# Nanobody substitutions against a DUF6883 protein

The target was a DUF6883 domain-containing protein from Cytophagales.

Target sequence: MLRIDGKVIIESRKITEYLLIWKAESDKSAFLQRLGYSLDNWQELEADIRYIIAEGSAIYSRPAPFGGDLYQVKGTLRNFGVITVWLYLAEPTSWRFVTLFPQKS

Starting nanobody, numbered sequentially along the chain: EVQLVESGGGLVQPGRSLTLSCAASGFTVSSYTMGWYRQAPGKQRELVAAIYRSSTHYADSVKGRFTISRDNAKNSIYLQMNSLRPEDTALYYCARFLNFEDLYWVDVWGQGTQVTVSS

All structures and outcomes here come from computed predictions of the interface, and none was measured.

Step 1. A50R in CDR2 and F100Y in CDR3 together made the modelled interaction weaker than that of the starting design, which remained the baseline. The binder's A50 had only grazed target F66, and F100 had been just as marginal against target E11. The variant could not be placed reliably, so contacts cannot say which substitution was responsible.

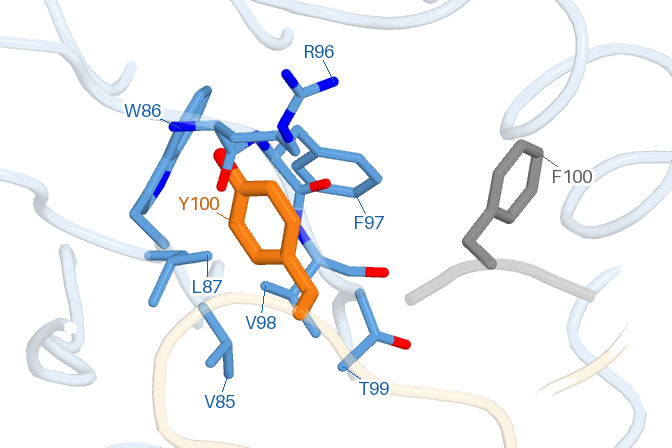
F100Y, with the variant overlaid on the earlier pose, showing the old side chain in gray, the new one in orange and target residues including L87, R96 and V98 in blue. These views use one predicted model apiece and draw its polar contacts as dashes; the text goes by what most predictions agree on, which may be fewer bonds.

Step 2. With H57I in CDR2 and D107K in CDR3, the modelled interaction weakened, and neither was kept. Binder H57 had rested against target P65 and F66, while D107 lay at the edge of target K23. Losing the ring or putting one lysine near another could have hurt, but there was no dependable pose in which to check either idea.

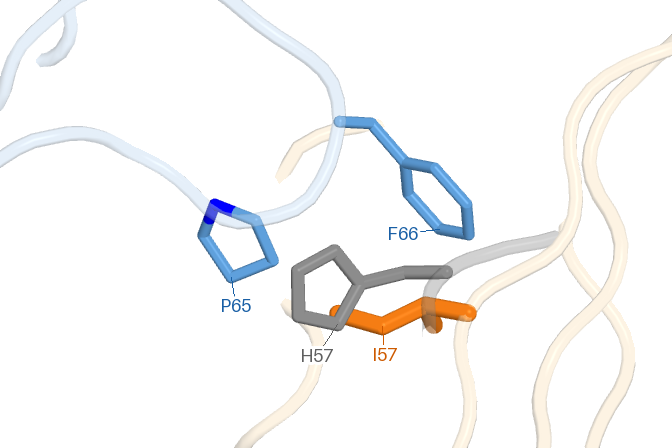
H57I beside target P65 and F66.

Step 3. Two CDR3 substitutions, L98M and Y104I, left the modelled interaction about as strong as before, and the baseline stood. L98 had leaned on target Y18, and Y104 on target V98 and T99. Both replacements are hydrophobic and might serve similar roles, although the variant's placement was too uncertain to tell.

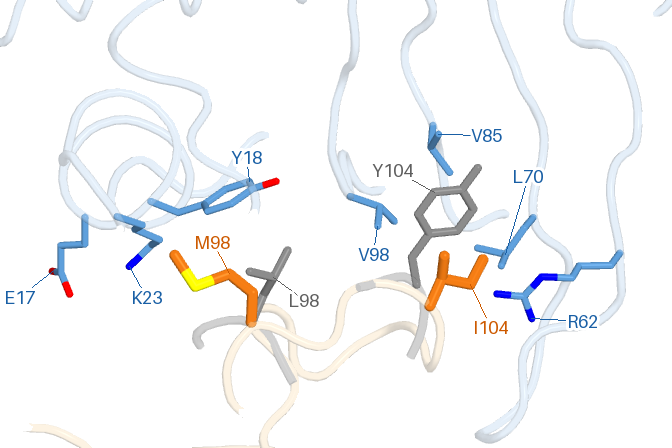
L98M and Y104I, overlaid on the earlier pose, with target residues including Y18, K23, R62 and V98.

Step 4. F100Q alone, in CDR3, made no appreciable difference to the modelled interaction and was not carried forward. A glancing contact with target E11 gave way to one with target F66. Elsewhere, binder W105 picked up packing against target R13 and K14, while L98 lost its packing on target Y18. The ring at position 100 seemed to contribute little in this arrangement.

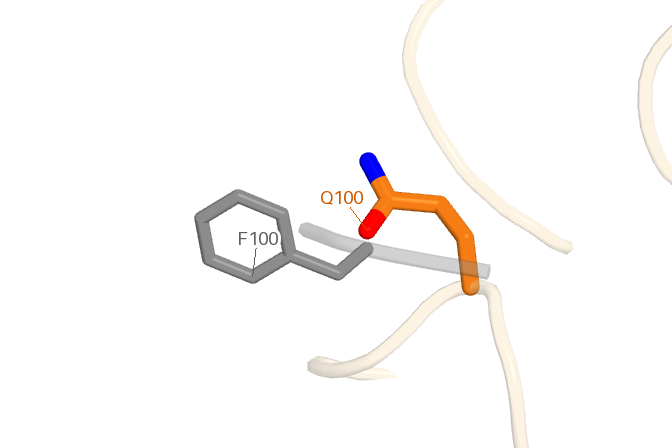
F100Q, with the old binder superimposed on the new pose.

Step 5. W105E, in CDR3, made the modelled interaction much stronger and set a new baseline. The tryptophan had packed against target T99 and hydrogen-bonded to it. Glutamate took different target partners: a hydrogen bond to Y18, packing on S26 and a salt bridge with K28. A carboxylate suits a patch offering a hydroxyl and a positive charge, which probably explains much of the gain.

Its neighbours adjusted too. Binder N99 gained a hydrogen bond to target K14 and packing on target V98, which binder D102 gave up, and binder L98 reached target K23.

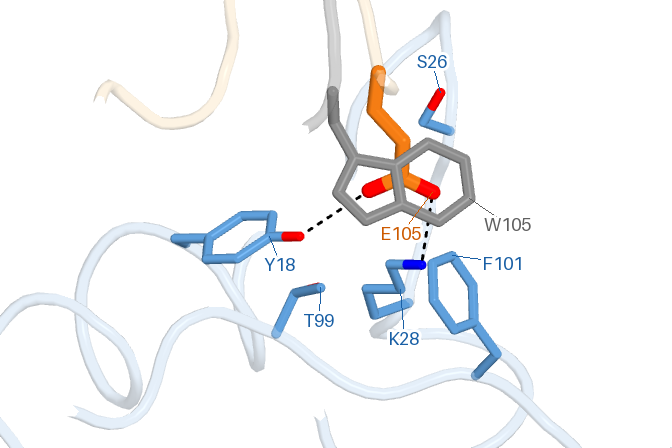
W105E among target Y18, S26, K28 and T99.

Step 6. On the baseline now carrying E105, the CDR3 pair Y104F and D107F weakened the modelled interaction sharply and was dropped. Y104 had only skimmed target R62, whereas F104 packed against target R62, V85 and T99. D107 had been loosely near target K23 and E25, and F107 found no steady partner. The extra packing evidently did not make up for removing the hydroxyl, the acid or both.

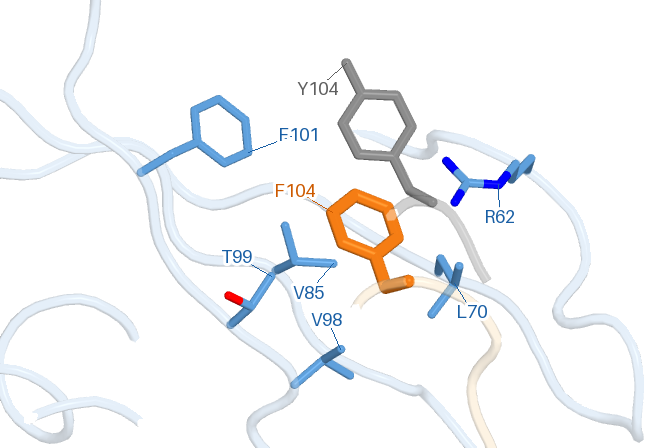
Y104F with target residues including R62, V85 and T99.

Step 7. The modelled interaction became far weaker with T56F in CDR2 and N99I in CDR3, so the baseline held. T56 had hardly met target F66, but N99 had hydrogen-bonded to target K14 and packed on target V98. An isoleucine side chain cannot make that bond. This is a plausible cause, though the variant had no trustworthy pose and the bulky F56 may have contributed.

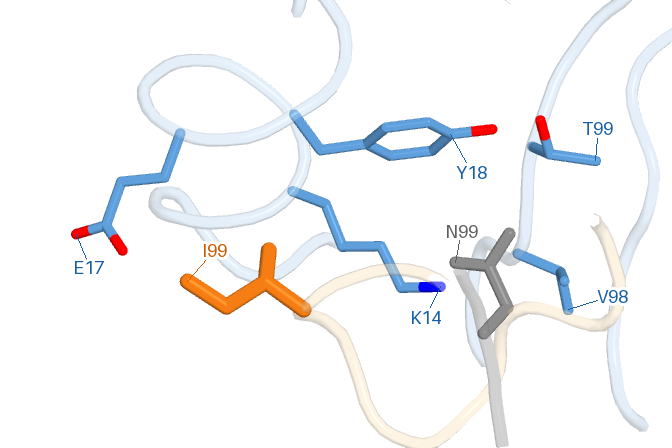
N99I, overlaid on the earlier pose, near target K14, Y18 and V98.

Step 8. H57Y, a single CDR2 substitution, gave a much weaker modelled interaction and was set aside. Histidine had packed against target P65 and F66 while hydrogen-bonding to the P65 backbone. Tyrosine kept only the F66 contact. An aromatic ring was apparently not enough: histidine carries its hydrogen-bond donor within a compact ring, whereas tyrosine holds its own farther out.

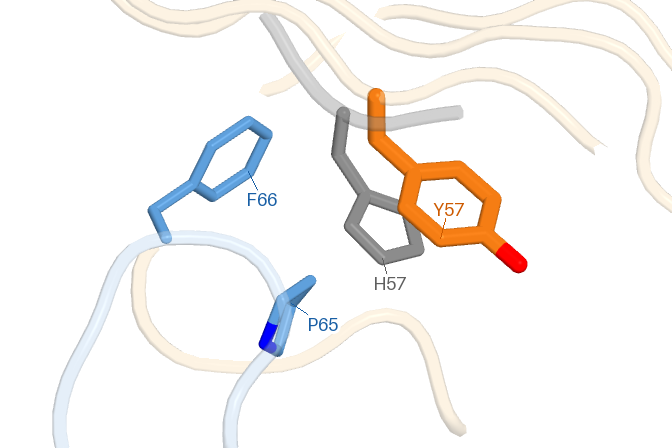
H57Y next to target P65 and F66.

Step 9. Combining Y52F in CDR2 with Y104W in CDR3 greatly weakened the modelled interaction, and both tyrosines stayed. Y52 had lain against target F66, and Y104 had made slight contact with target R62. Both substitutions preserved an aromatic ring and removed a hydroxyl, and tryptophan added bulk. Without a reliable pose, the loss cannot be traced to either one.

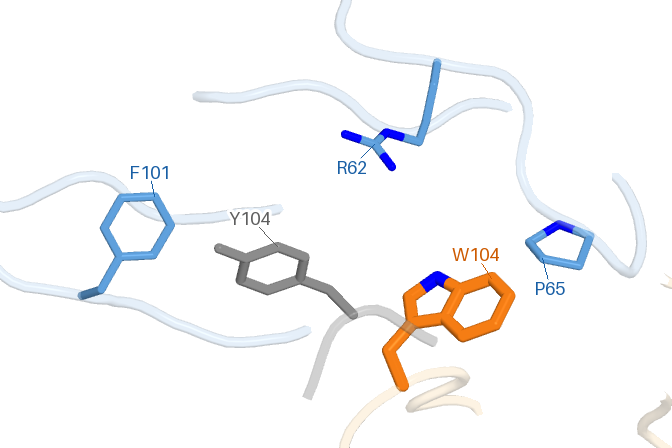
Y104W with target R62, P65 and F101.

Step 10. After N99K in CDR3, the modelled interaction was weaker, and the baseline was retained. Asparagine's hydrogen bond to target K14 and packing on target V98 were replaced by a positive charge close to target R13. The pose shifted, bringing binder A50 onto target F66 and Y104 onto target P65. Meanwhile binder E101 lost its salt bridge with target K14 and its packing on target L87 and R96. Repulsion from this basic patch may have displaced the loop.

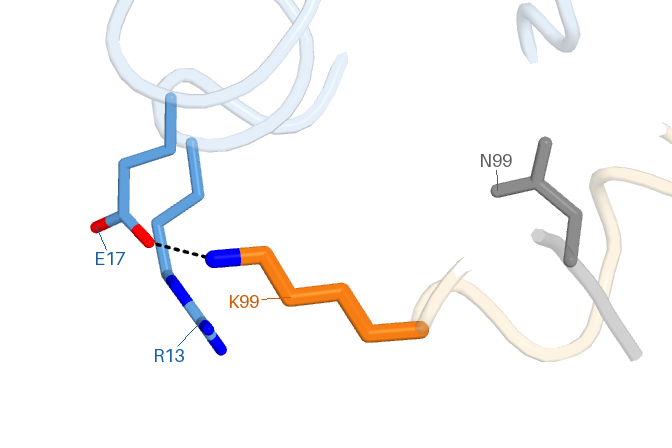
N99K near target R13 and E17, with the old binder superimposed on the new pose.

Step 11. F100D, in CDR3, left the modelled interaction far weaker and was discarded. Phenylalanine had lightly touched target P65, F66 and R96, while aspartate brushed only F66. Binder E101 now sat near the like charge of target E11, and H57 lost its hydrogen bond to the target's P65 backbone. The cost may therefore have been indirect, with another acid beside the binder's E101 and D102 unsettling contacts elsewhere.

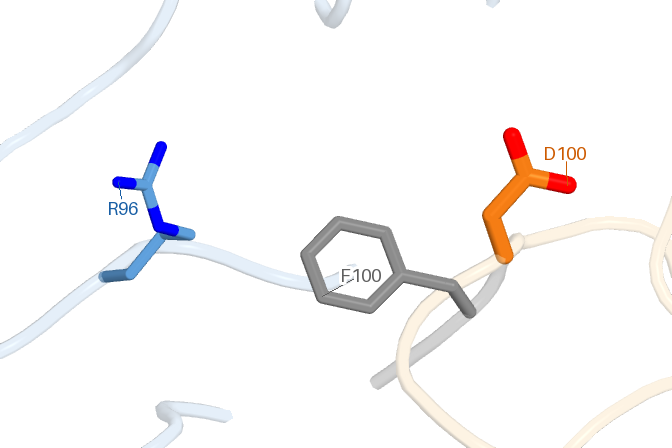
F100D alongside target R96.

Step 12. I51V in CDR2 and F100Y in CDR3 strengthened the modelled interaction, and both joined E105 in the baseline. Position 51 stayed on the fringe of target F66. At position 100, phenylalanine's faint contacts gave way to a hydrogen bond from tyrosine to target R96. That makes tyrosine a plausible contributor, but the two substitutions were not separated. F100Y had also been part of the weaker variant in step 1, with a different companion and baseline.

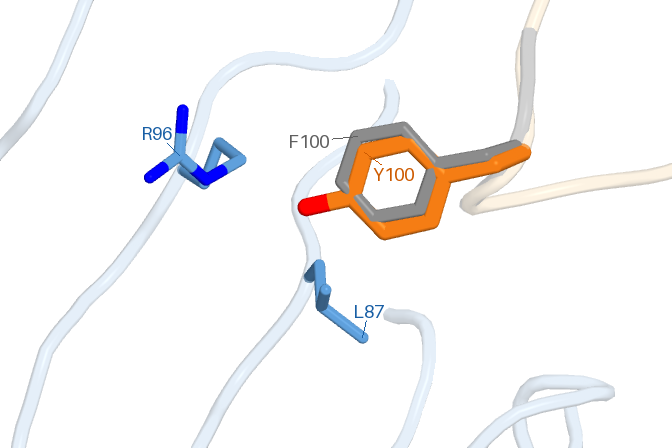
F100Y with target L87 and R96.

Step 13. Pairing Y52V in CDR2 with L103M in CDR3 produced a much weaker modelled interaction, and neither was adopted. Y52 had pressed on target F66, and L103 on both P65 and F66. Shrinking one side chain and lengthening the other could have spoiled their shared fit around that loop, although no convincing pose emerged to show it.

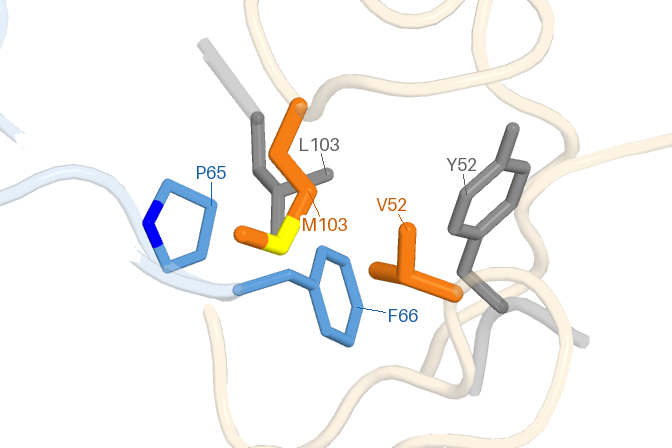
L103M and Y52V, overlaid on the earlier pose, around target P65 and F66.

Step 14. With D102T in CDR3, the modelled interaction lost a great deal of strength, so aspartate stayed. D102 had formed a salt bridge with target R62 and packed on target L70. Threonine kept L70 and added target V98, but had no charge to offer the arginine. Binder H57 also lost its hydrogen bond to the target's P65 backbone. These polar contacts seem to have been worth more than the added packing.

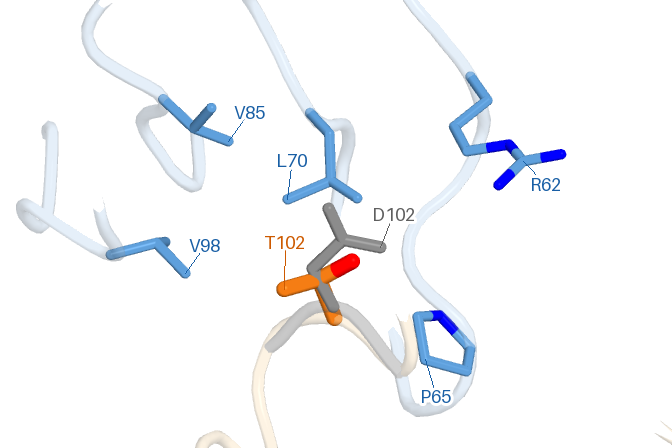
D102T among target residues including R62, L70 and V98.

Step 15. D102L and V106H, both in CDR3, made the modelled interaction far weaker and were not kept. Like threonine, leucine packed on target L70 and V98 without the R62 salt bridge. V106 had grazed target E25 and S26, whereas histidine made no lasting contact, and binder E101 lost its packing on target R96. The result fits a need for an acid at 102, though V106H may share the blame.

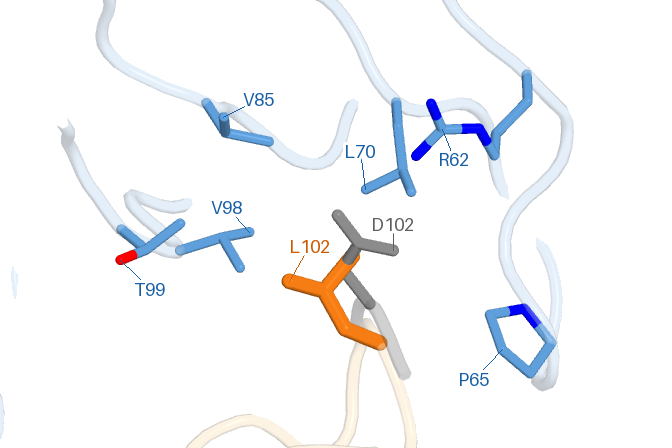
D102L with target residues including R62, L70, V85 and V98.

Step 16. The modelled interaction grew stronger with L98P in CDR3, which entered the baseline. Leucine had packed on target Y18 and K23, and proline kept only Y18. Next door, however, binder N99 gained both a hydrogen bond and packing with Y18. Binder Y100 traded its hydrogen bond to target R96 for packing on target F66, so that bond was apparently dispensable. Proline restricts the backbone and may have favored a loop shape that placed its neighbours better.

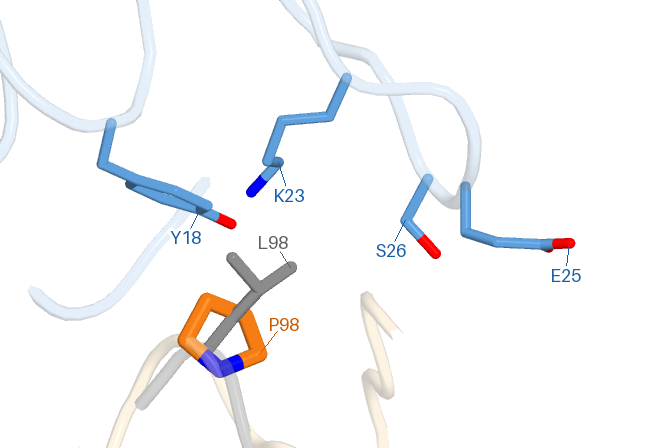
L98P near target Y18, K23, E25 and S26.

Step 17. V51I in CDR2 and Y100E in CDR3 weakened the modelled interaction, leaving the baseline unchanged. Position 51 again scarcely reached target F66. Glutamate exchanged tyrosine's packing on F66 for a salt bridge with target R13, and the binder's own R96 came near the like charge of target K23. The new bridge seemingly did not cover those costs, though restoring isoleucine may also have mattered.

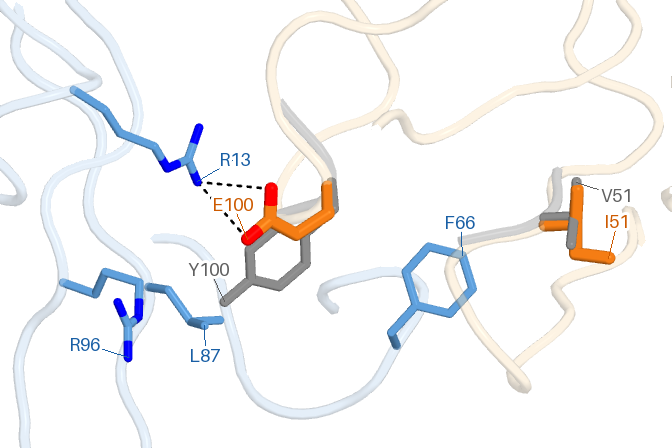
Y100E and V51I with target R13, F66, L87 and R96.

Step 18. E101M, in CDR3, made the modelled interaction much weaker and was rejected. Glutamate had formed a salt bridge with target K14 while packing on target L87, R96 and V98. Methionine, similar in length but uncharged, packed on target L89 and R96. Binder W109 gained a hydrogen bond to target E25, but binder N99, D102 and E105 lost packing on target V98, L70 and Y18, respectively. The K14 bridge probably helped seat much of CDR3.

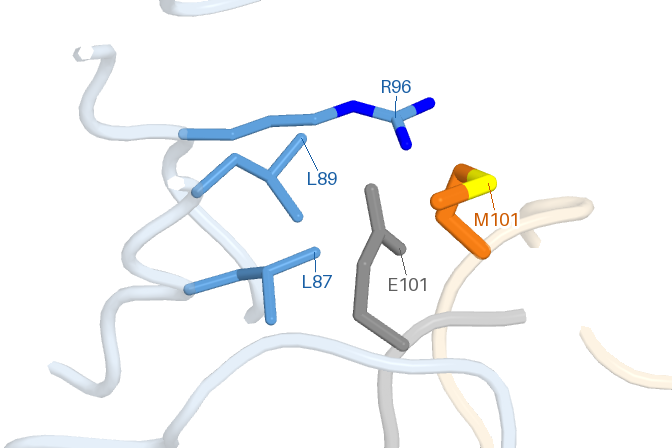
E101M near target L87, L89 and R96, with the old binder superimposed on the new pose.

The best design overall was the baseline from step 16, carrying I51V, L98P, F100Y and W105E. Its modelled interaction was much stronger than the starting design's, and its interface was predicted with confidence.

Final sequence: EVQLVESGGGLVQPGRSLTLSCAASGFTVSSYTMGWYRQAPGKQRELVAAVYRSSTHYADSVKGRFTISRDNAKNSIYLQMNSLRPEDTALYYCARFPNYEDLYEVDVWGQGTQVTVSS

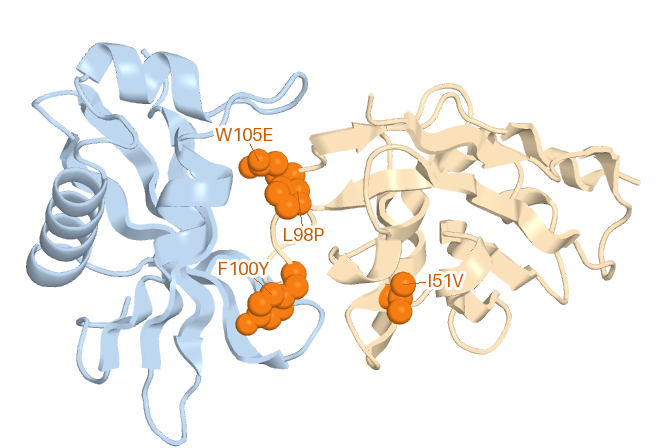
The whole final complex, with the target in pale blue, the binder in pale orange and the side chains that differ from the start as orange spheres.

Against this target, the predictions favor acids in CDR3 placed opposite particular basic residues: binder E101 with target K14, D102 with target R62, and E105 with target K23 and K28. They also favor a neutral polar side chain at binder position 99, where asparagine hydrogen-bonded to target K14 and Y18, with proline beside it at 98.

The other anchor was the target's P65 and F66 loop, enclosed by binder Y52, S55, H57, Y100 and L103. Here the predictions favor close aromatic and hydrophobic packing, with histidine at 57 to hydrogen-bond to the target backbone.

They argue against trading the salt bridges at binder 101 or 102 for packing, or bringing a positive charge at 99 toward target R13. Nor do they reward acids everywhere: both variants with one at binder position 100 had weaker modelled interactions, and tyrosine is the best-supported choice there.